Biochemist: The target is a SnoaL-like domain-containing protein from Actinomycetes: MTDIHAQDLAARYIALWIEPDVESRRRAIQELWVEGGTHILQPPQEIREIAAGLGFDSTTLQAHGHDELDVRVTRSYERFVAPGQFTFRARGNAVRLHDIVKFDWEMVPVGGGEAVGSGLEVLVLDENGRITADYMFPGI

The starting nanobody, numbered sequentially along its chain, is: DVQLVESGGGLVQPGGSLRLSCAASESNISLYVMAWYRQGPGEQRELVAVINPYLPPLYADSVKGRFTISRDNAKNMVYLLMSNLRPEDTAVYYCNRRASGPWGQGTQVTVSS

Structure prediction before any mutation:
């Protein structure tokens, strides 16, 4: 039962990142995140090491609230999905523990083939099942 | 095996501008870390700017605010726009996906005071 709801959430979450329609993306963001919800990305170790070598203490990409989430999702869609060569999918391994849902996702070629990228998503939910904080770990 | 070819270097006066280009033989460069390095006479090669799929571009302190790295995914090109050039920016500039090489021939930038 809980794993079925977690997998549905993971599917709805990923559908946002591959949605071509601007208004549909905005509505999905408003349905998925609370008003002040966040998305925080930790870059892969290679990028963290490069940043440290340039003198940066901490490197994350953050979006706070629906307007910033919209910018973040739109930029990702335009970079990775809109060109037509790749898409994203959930791996079907979503599980829930209390107010946390975690799952893996993949970037895959349109038309099939092995994943070219992946990551771990950790979603913190409120009592109504909406995302308060989203932690994205690409490169897993 | 990705081939990277640098171009756009030249002789410029202090305060001038140049745009360097890096042509990649492989498509989908938006998925990769791409970087510009430089090596001045008798110096070690140093990282100048990085473009990556995750963060905004990163810059060495010595060039921040003067240099801009960008890419054109449709053309498989990475650029380095260099503004307000100084004599200390004189170097051979290299484009690479990794710090370890292999390195191309680079493109010479000379800022003559």
């Amino acid at each position: 039962m809980t794993d079925i709801h977690a997998q549905d959430l993971a599917a709805r979450y990923i559908a946002l990142w591959i949605e071509p329609d601007v208004e549909s993306r905005r509505r999905a963001i408003q349905e998925l995140w609370v008003e002040g919800g966040t998305h925080i990305l930790q870059p892969p170790q290679e990028i963290r090491e490069i940043a440290a070598g340039l003198g940066f203490d901490s490197t994350t990409l953050q979006a706070h609230g629906h307007d910033e989430l919209d910018v973040r999702v739109t930029r990702s869609y335009e970079r990775f999905v809109a060109p037509g060569q790749f898409t994203f999918r959930a791996r079907g391994n979503a599980v829930r523990l209390h107010d946390i849902v975690k799952f893996d996702w993949e970037m895959v070629p349109v038309g099939g083939g092995e994943a070219v990228g992946s990551g771990l998503e950790v979603l913190v939910l409120d009592e109504n099942g909406r995302i308060t904080a989203d932690y994205m770990f690409p490169g897993i | 095996d990705v081939q990277l070819v640098e171009s756009g270097g030249g002789l410029v006066q202090p305060g001038g501008s140049l745009r360097l280009s890096c042509a990649a033989s492989e498509s989908n460069i938006s998925l990769y870390v791409m970087a510009w390095y430089r090596q001045g006479p008798g110096e070690q090669r140093e990282l100048v700017a990085v473009i990556n799929p995750y963060l905004p571009p990163l810059y060495a302190d010595s060039v921040k605010g003067r240099f801009t790295i960008s890419r054109d995914n449709a053309k498989n090109m990475v650029y380095l726009l260099m503004s307000n050039l100084r004599p200390e920016d004189t170097a051979v500039y290299y484009c690479n996906r990794r710090a370890s090489g292999p390195w191309g021939q680079g493109t010479q930038v000379t800022v003559s005071s």

How does it sit?

Structural biologist: Every structure and outcome here is a model's prediction, unverified by measurement. The nanobody's CDR1 meets a hydrophobic target patch of F80, F86 and M107. Its CDR2 covers the target helix bearing I47, I50 and A51, and reaches the target's P43 and P44.

Biochemist: Would you call the Y32K mutant a stronger or weaker binder?

Structural biologist: Neither; it is predicted to be comparable. Neither tyrosine nor lysine keeps in contact with the target from this CDR1 position.

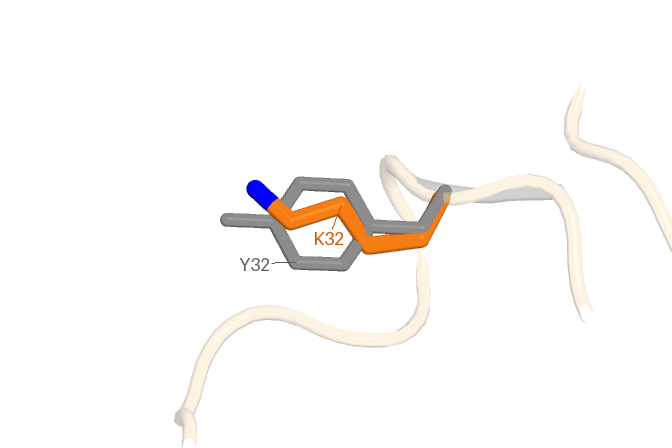
Y32K, with the old side chain gray and the new one orange; target residues, blue in these close-ups, are too distant to appear. In every panel, a dashed line is a polar contact in that particular model; the discussion ignores those that don't recur across predictions.

Biochemist: Is P53T tolerated without loss of affinity?

Structural biologist: No, predicted affinity falls. Threonine keeps both the backbone hydrogen bond to target R79 and the contact with F80, so contacts don't explain it. Proline may brace CDR2.

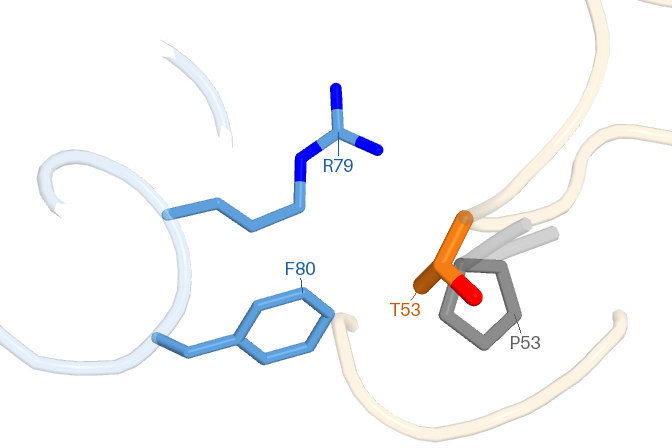
P53T beside target R79 and F80.

Biochemist: Before I order L31H, does it hurt binding?

Structural biologist: No, it is expected to be neutral. Histidine stays against target F86 and M107 and exchanges F80 for V116, apparently an even trade.

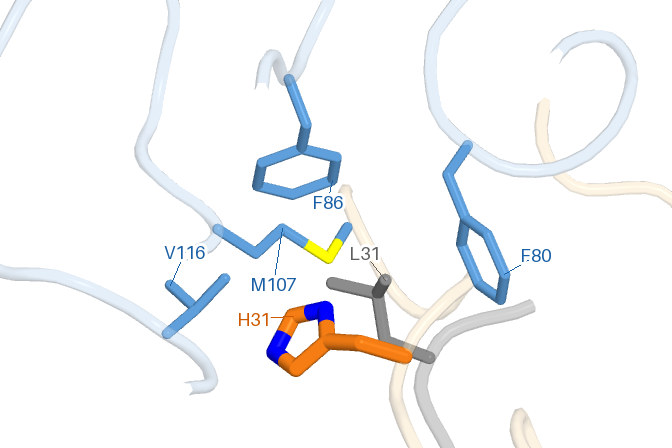
L31H with target F80, F86, M107 and V116.

Biochemist: Does N28W/P53Q make a stronger or weaker binder?

Structural biologist: Weaker, in the model. Tryptophan meets target F86, as asparagine does. Glutamine keeps target F80 but loses the backbone hydrogen bond to R79. Either mutation could be responsible.

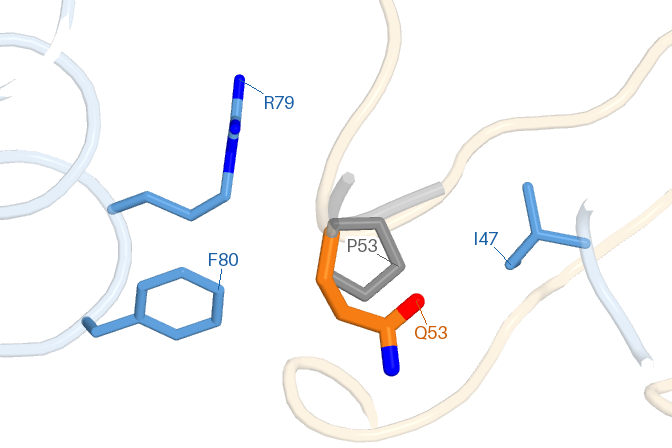
P53Q with target I47, R79 and F80.

Biochemist: Is L55E/L58M tolerated?

Structural biologist: No, predicted affinity drops sharply, and the nanobody has no reliable placement. Its L55 normally lies against target P43, I47 and T60, and its L58 against A51 and F56. Burying a charge there is probably costly, though methionine may contribute.

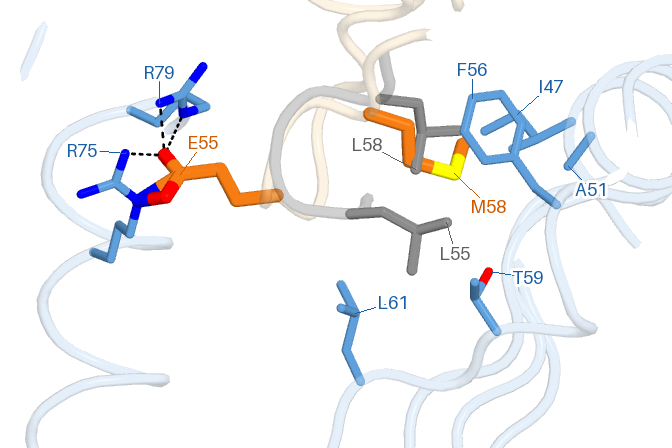
L55E/L58M near target I47, A51, F56 and T59.

Biochemist: Would S30A/N52I hurt binding?

Structural biologist: Yes, badly, by prediction, and the binding mode becomes uncertain. The nanobody's S30 only grazes target R79 and F80, while its N52 rests on I47. Asparagine might support the CDR2 turn, but I can't separate the mutations.

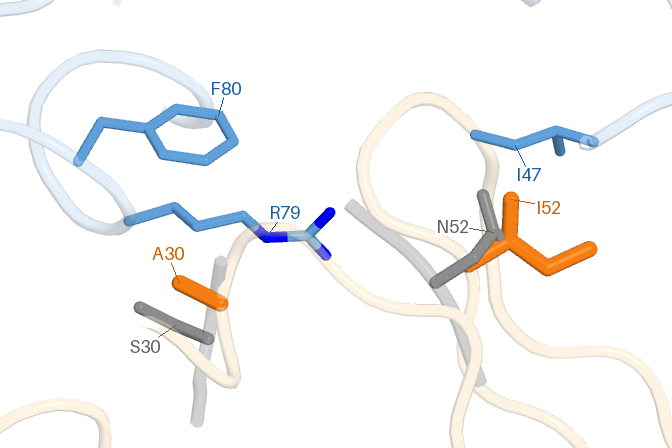
S30A/N52I near target I47, R79 and F80.

Biochemist: Is N28W alone stronger or weaker?

Structural biologist: Weaker, the model says. The large ring finds no partner beyond target F86, and contacts don't explain the loss. So the earlier N28W/P53Q result can't simply be blamed on glutamine.

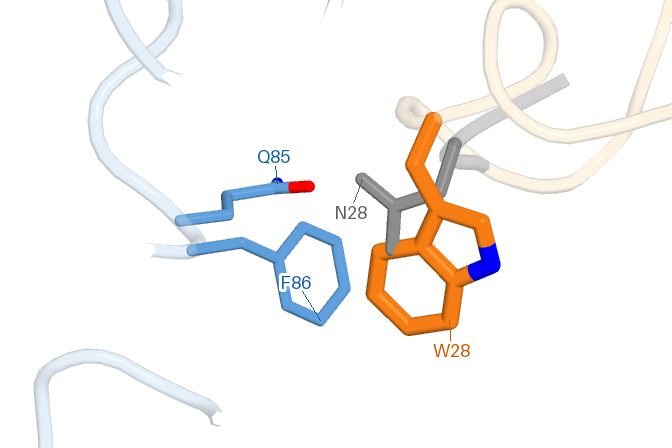
N28W beside target Q85 and F86.

Biochemist: Does affinity survive P53L/L58I?

Structural biologist: No, the computed loss is large, with no dependable complex to inspect. The pair removes the proline against target F80 and reshapes the side chain against target A51 and F56. Staying hydrophobic evidently isn't enough.

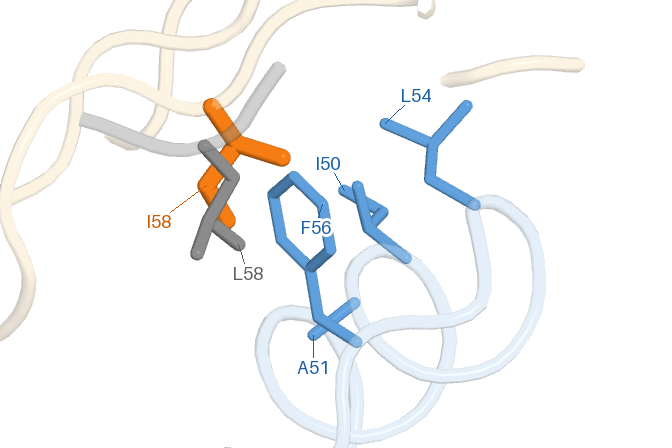
L58I with target I50, A51, L54 and F56.

Biochemist: Before N28F/Y54I goes on the order sheet, does it hurt?

Structural biologist: No, predicted binding is essentially unchanged. Phenylalanine touches target Q85 as well as F86. Isoleucine keeps target P44 and P138 and adds L41 and I47. The extra contacts bring no net benefit, though opposing effects could cancel.

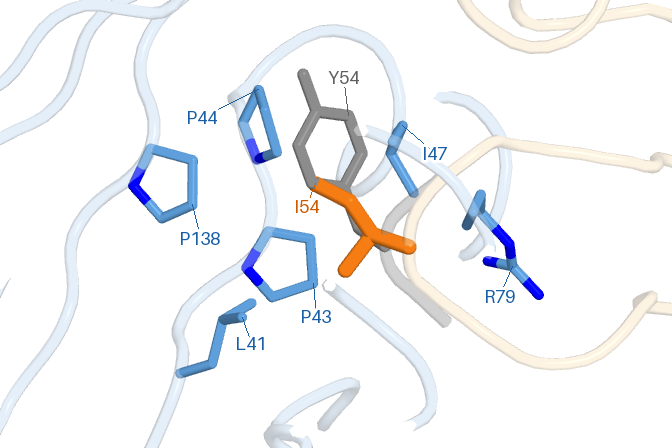
Y54I with target L41, P44, I47 and P138.

Biochemist: Would Y54G/L55I be stronger or weaker?

Structural biologist: Much weaker, by prediction, with no trustworthy docking. Glycine removes the ring lying against target P44 and P138 and may loosen the loop. Isoleucine alters the neighboring contact with target P43 and I47, so this pair can't apportion the loss.

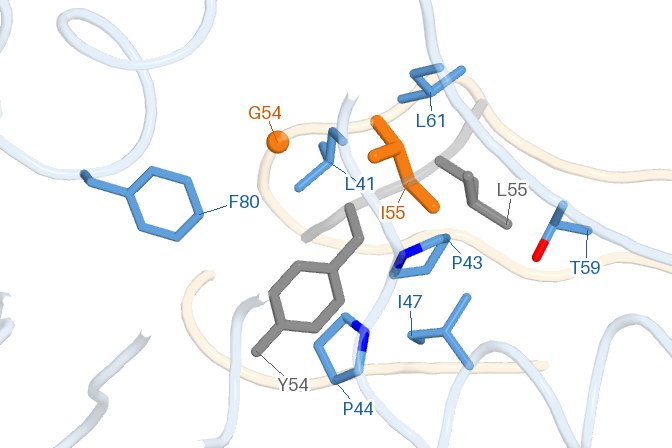
Y54G/L55I near target P43, P44, I47 and T59.

Biochemist: Is N28T/P53L tolerated?

Structural biologist: No, modelled affinity declines. Threonine only brushes target F86, although the nanobody's L31 gains target V116. Leucine preserves the R79 hydrogen bond and F80 contact. Thinner coverage of F86 or the missing proline could matter.

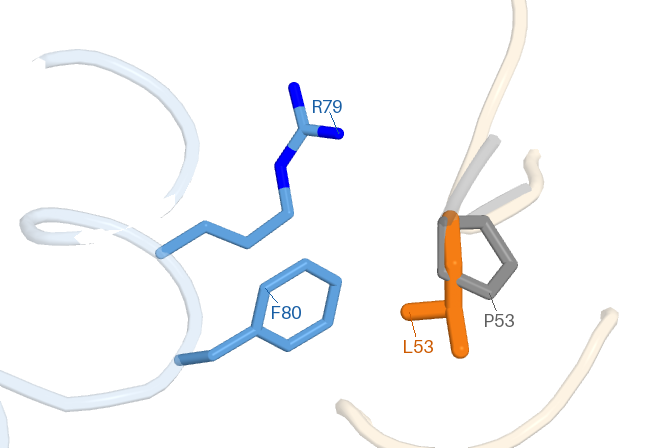
P53L beside target R79 and F80.

Biochemist: If I order S30F/V33I, does binding suffer?

Structural biologist: No, it is predicted to improve, making this the best design so far. Where serine hardly reaches, phenylalanine settles against target F80, F86 and M107, while the nanobody's L31 gives up F86. Isoleucine keeps target I47 and adds E46. Burying more nonpolar surface plausibly helps, but the credit belongs to the pair.

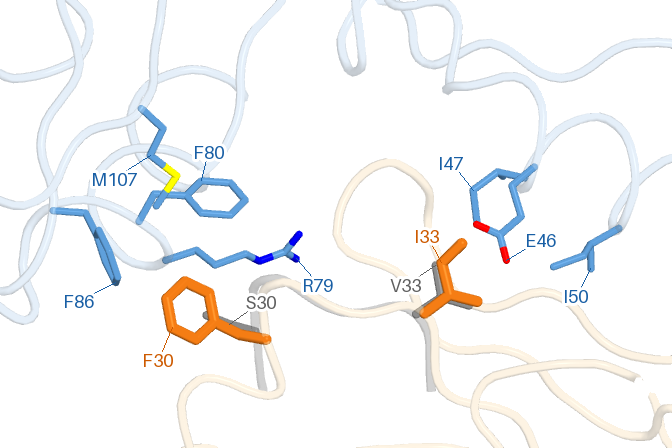
S30F/V33I with target E46, I47, F80, F86 and M107.

Biochemist: On that background, is P53W/Y59F stronger or weaker?

Structural biologist: Far weaker, in the model. Tryptophan touches target R79 and F80 but loses the backbone hydrogen bond, while the nanobody's L31 regains F86. Either ring at nanobody position 59 just skims target L54 and F56. I suspect the proline replacement, without proof.

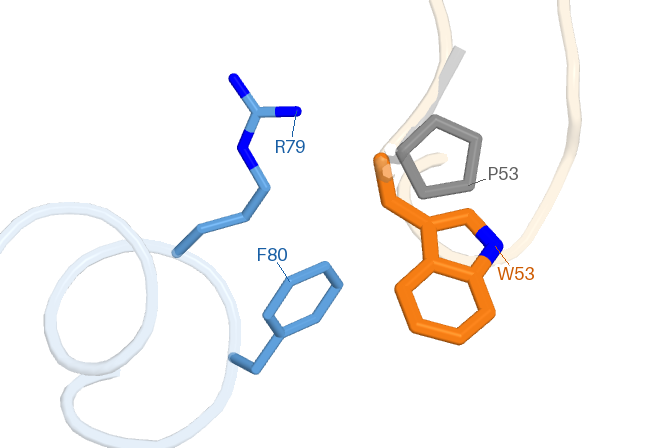
P53W against target R79 and F80.

Biochemist: Is L55I tolerated in the S30F/V33I design?

Structural biologist: Yes, predicted affinity even improves, so it joins the best design so far. Isoleucine keeps target P43, I47 and T59 and drops T60; perhaps its branched shape fits better. That points toward glycine as the trouble in Y54G/L55I, although the background differs.

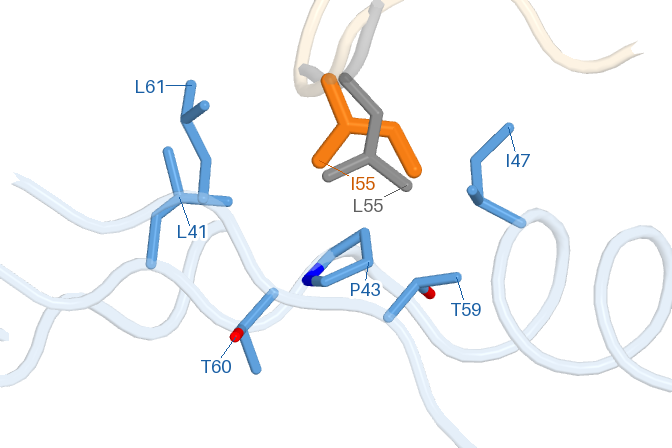
L55I with target P43, I47, T59 and T60.

Biochemist: Would adding Y54N/Y59V hurt?

Structural biologist: Yes, computed binding suffers greatly. Asparagine retains target P44 and P138 but loses P43, and the nanobody's F30 loses target M107. Valine, like tyrosine, scarcely reaches target L54 and F56. A small polar residue probably covers the prolines poorly, though valine may share the blame.

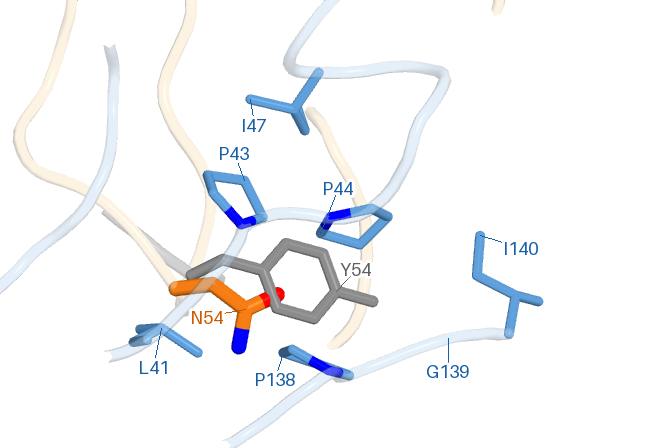
Y54N with target P43, P44 and P138.

Biochemist: Would I33D make the best design so far stronger or weaker?

Structural biologist: Much weaker, by prediction. Isoleucine lies against target E46 and I47. Aspartate still touches I47 but brings a negative charge near E46, likely adding repulsion to the cost of burying it.

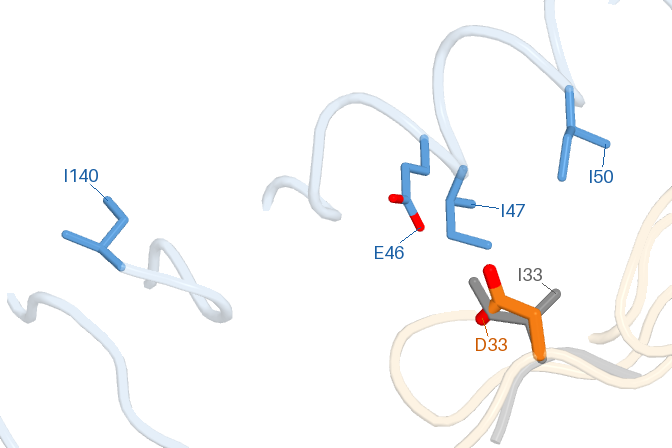
I33D beside target E46 and I47.

Biochemist: Which design comes out best overall?

Structural biologist: S30F/V33I/L55I, predicted to bind far better than the start, with a confidently modelled interface: DVQLVESGGGLVQPGGSLRLSCAASESNIFLYIMAWYRQGPGEQRELVAVINPYIPPLYADSVKGRFTISRDNAKNMVYLLMSNLRPEDTAVYYCNRRASGPWGQGTQVTVSS

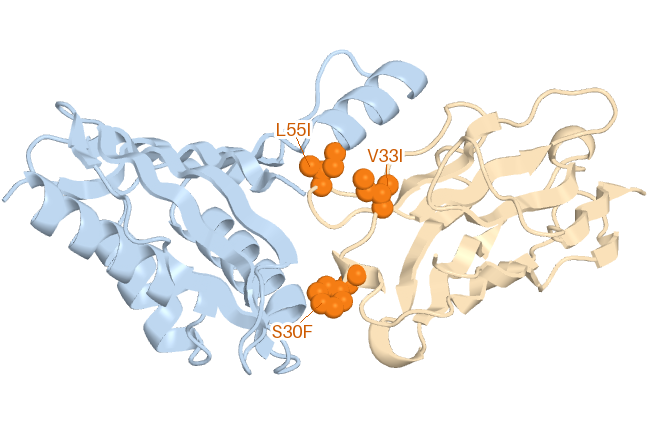
The final complex, target pale blue and nanobody pale orange, with the S30F, V33I and L55I side chains as orange spheres.

Biochemist: What does this target want from a binder?

Structural biologist: The predictions favor well-fitted hydrophobic side chains. In CDR1, that means F30 against the target's F80, F86 and M107, together with I33 against its E46 and I47. In CDR2, they favor P53 against target F80, I55 against target P43 and I47, and a sizeable hydrophobic residue at 54 over the target's prolines. The nanobody's N52 and L58 look worth keeping, though both are changed only in pairs. Its position 32 accepts lysine, and 31 histidine.

They argue against replacing P53, tryptophan at 28 and aspartate at 33. Less certainly, since these come with other mutations, they also disfavor glutamate at 55 and glycine or asparagine at 54.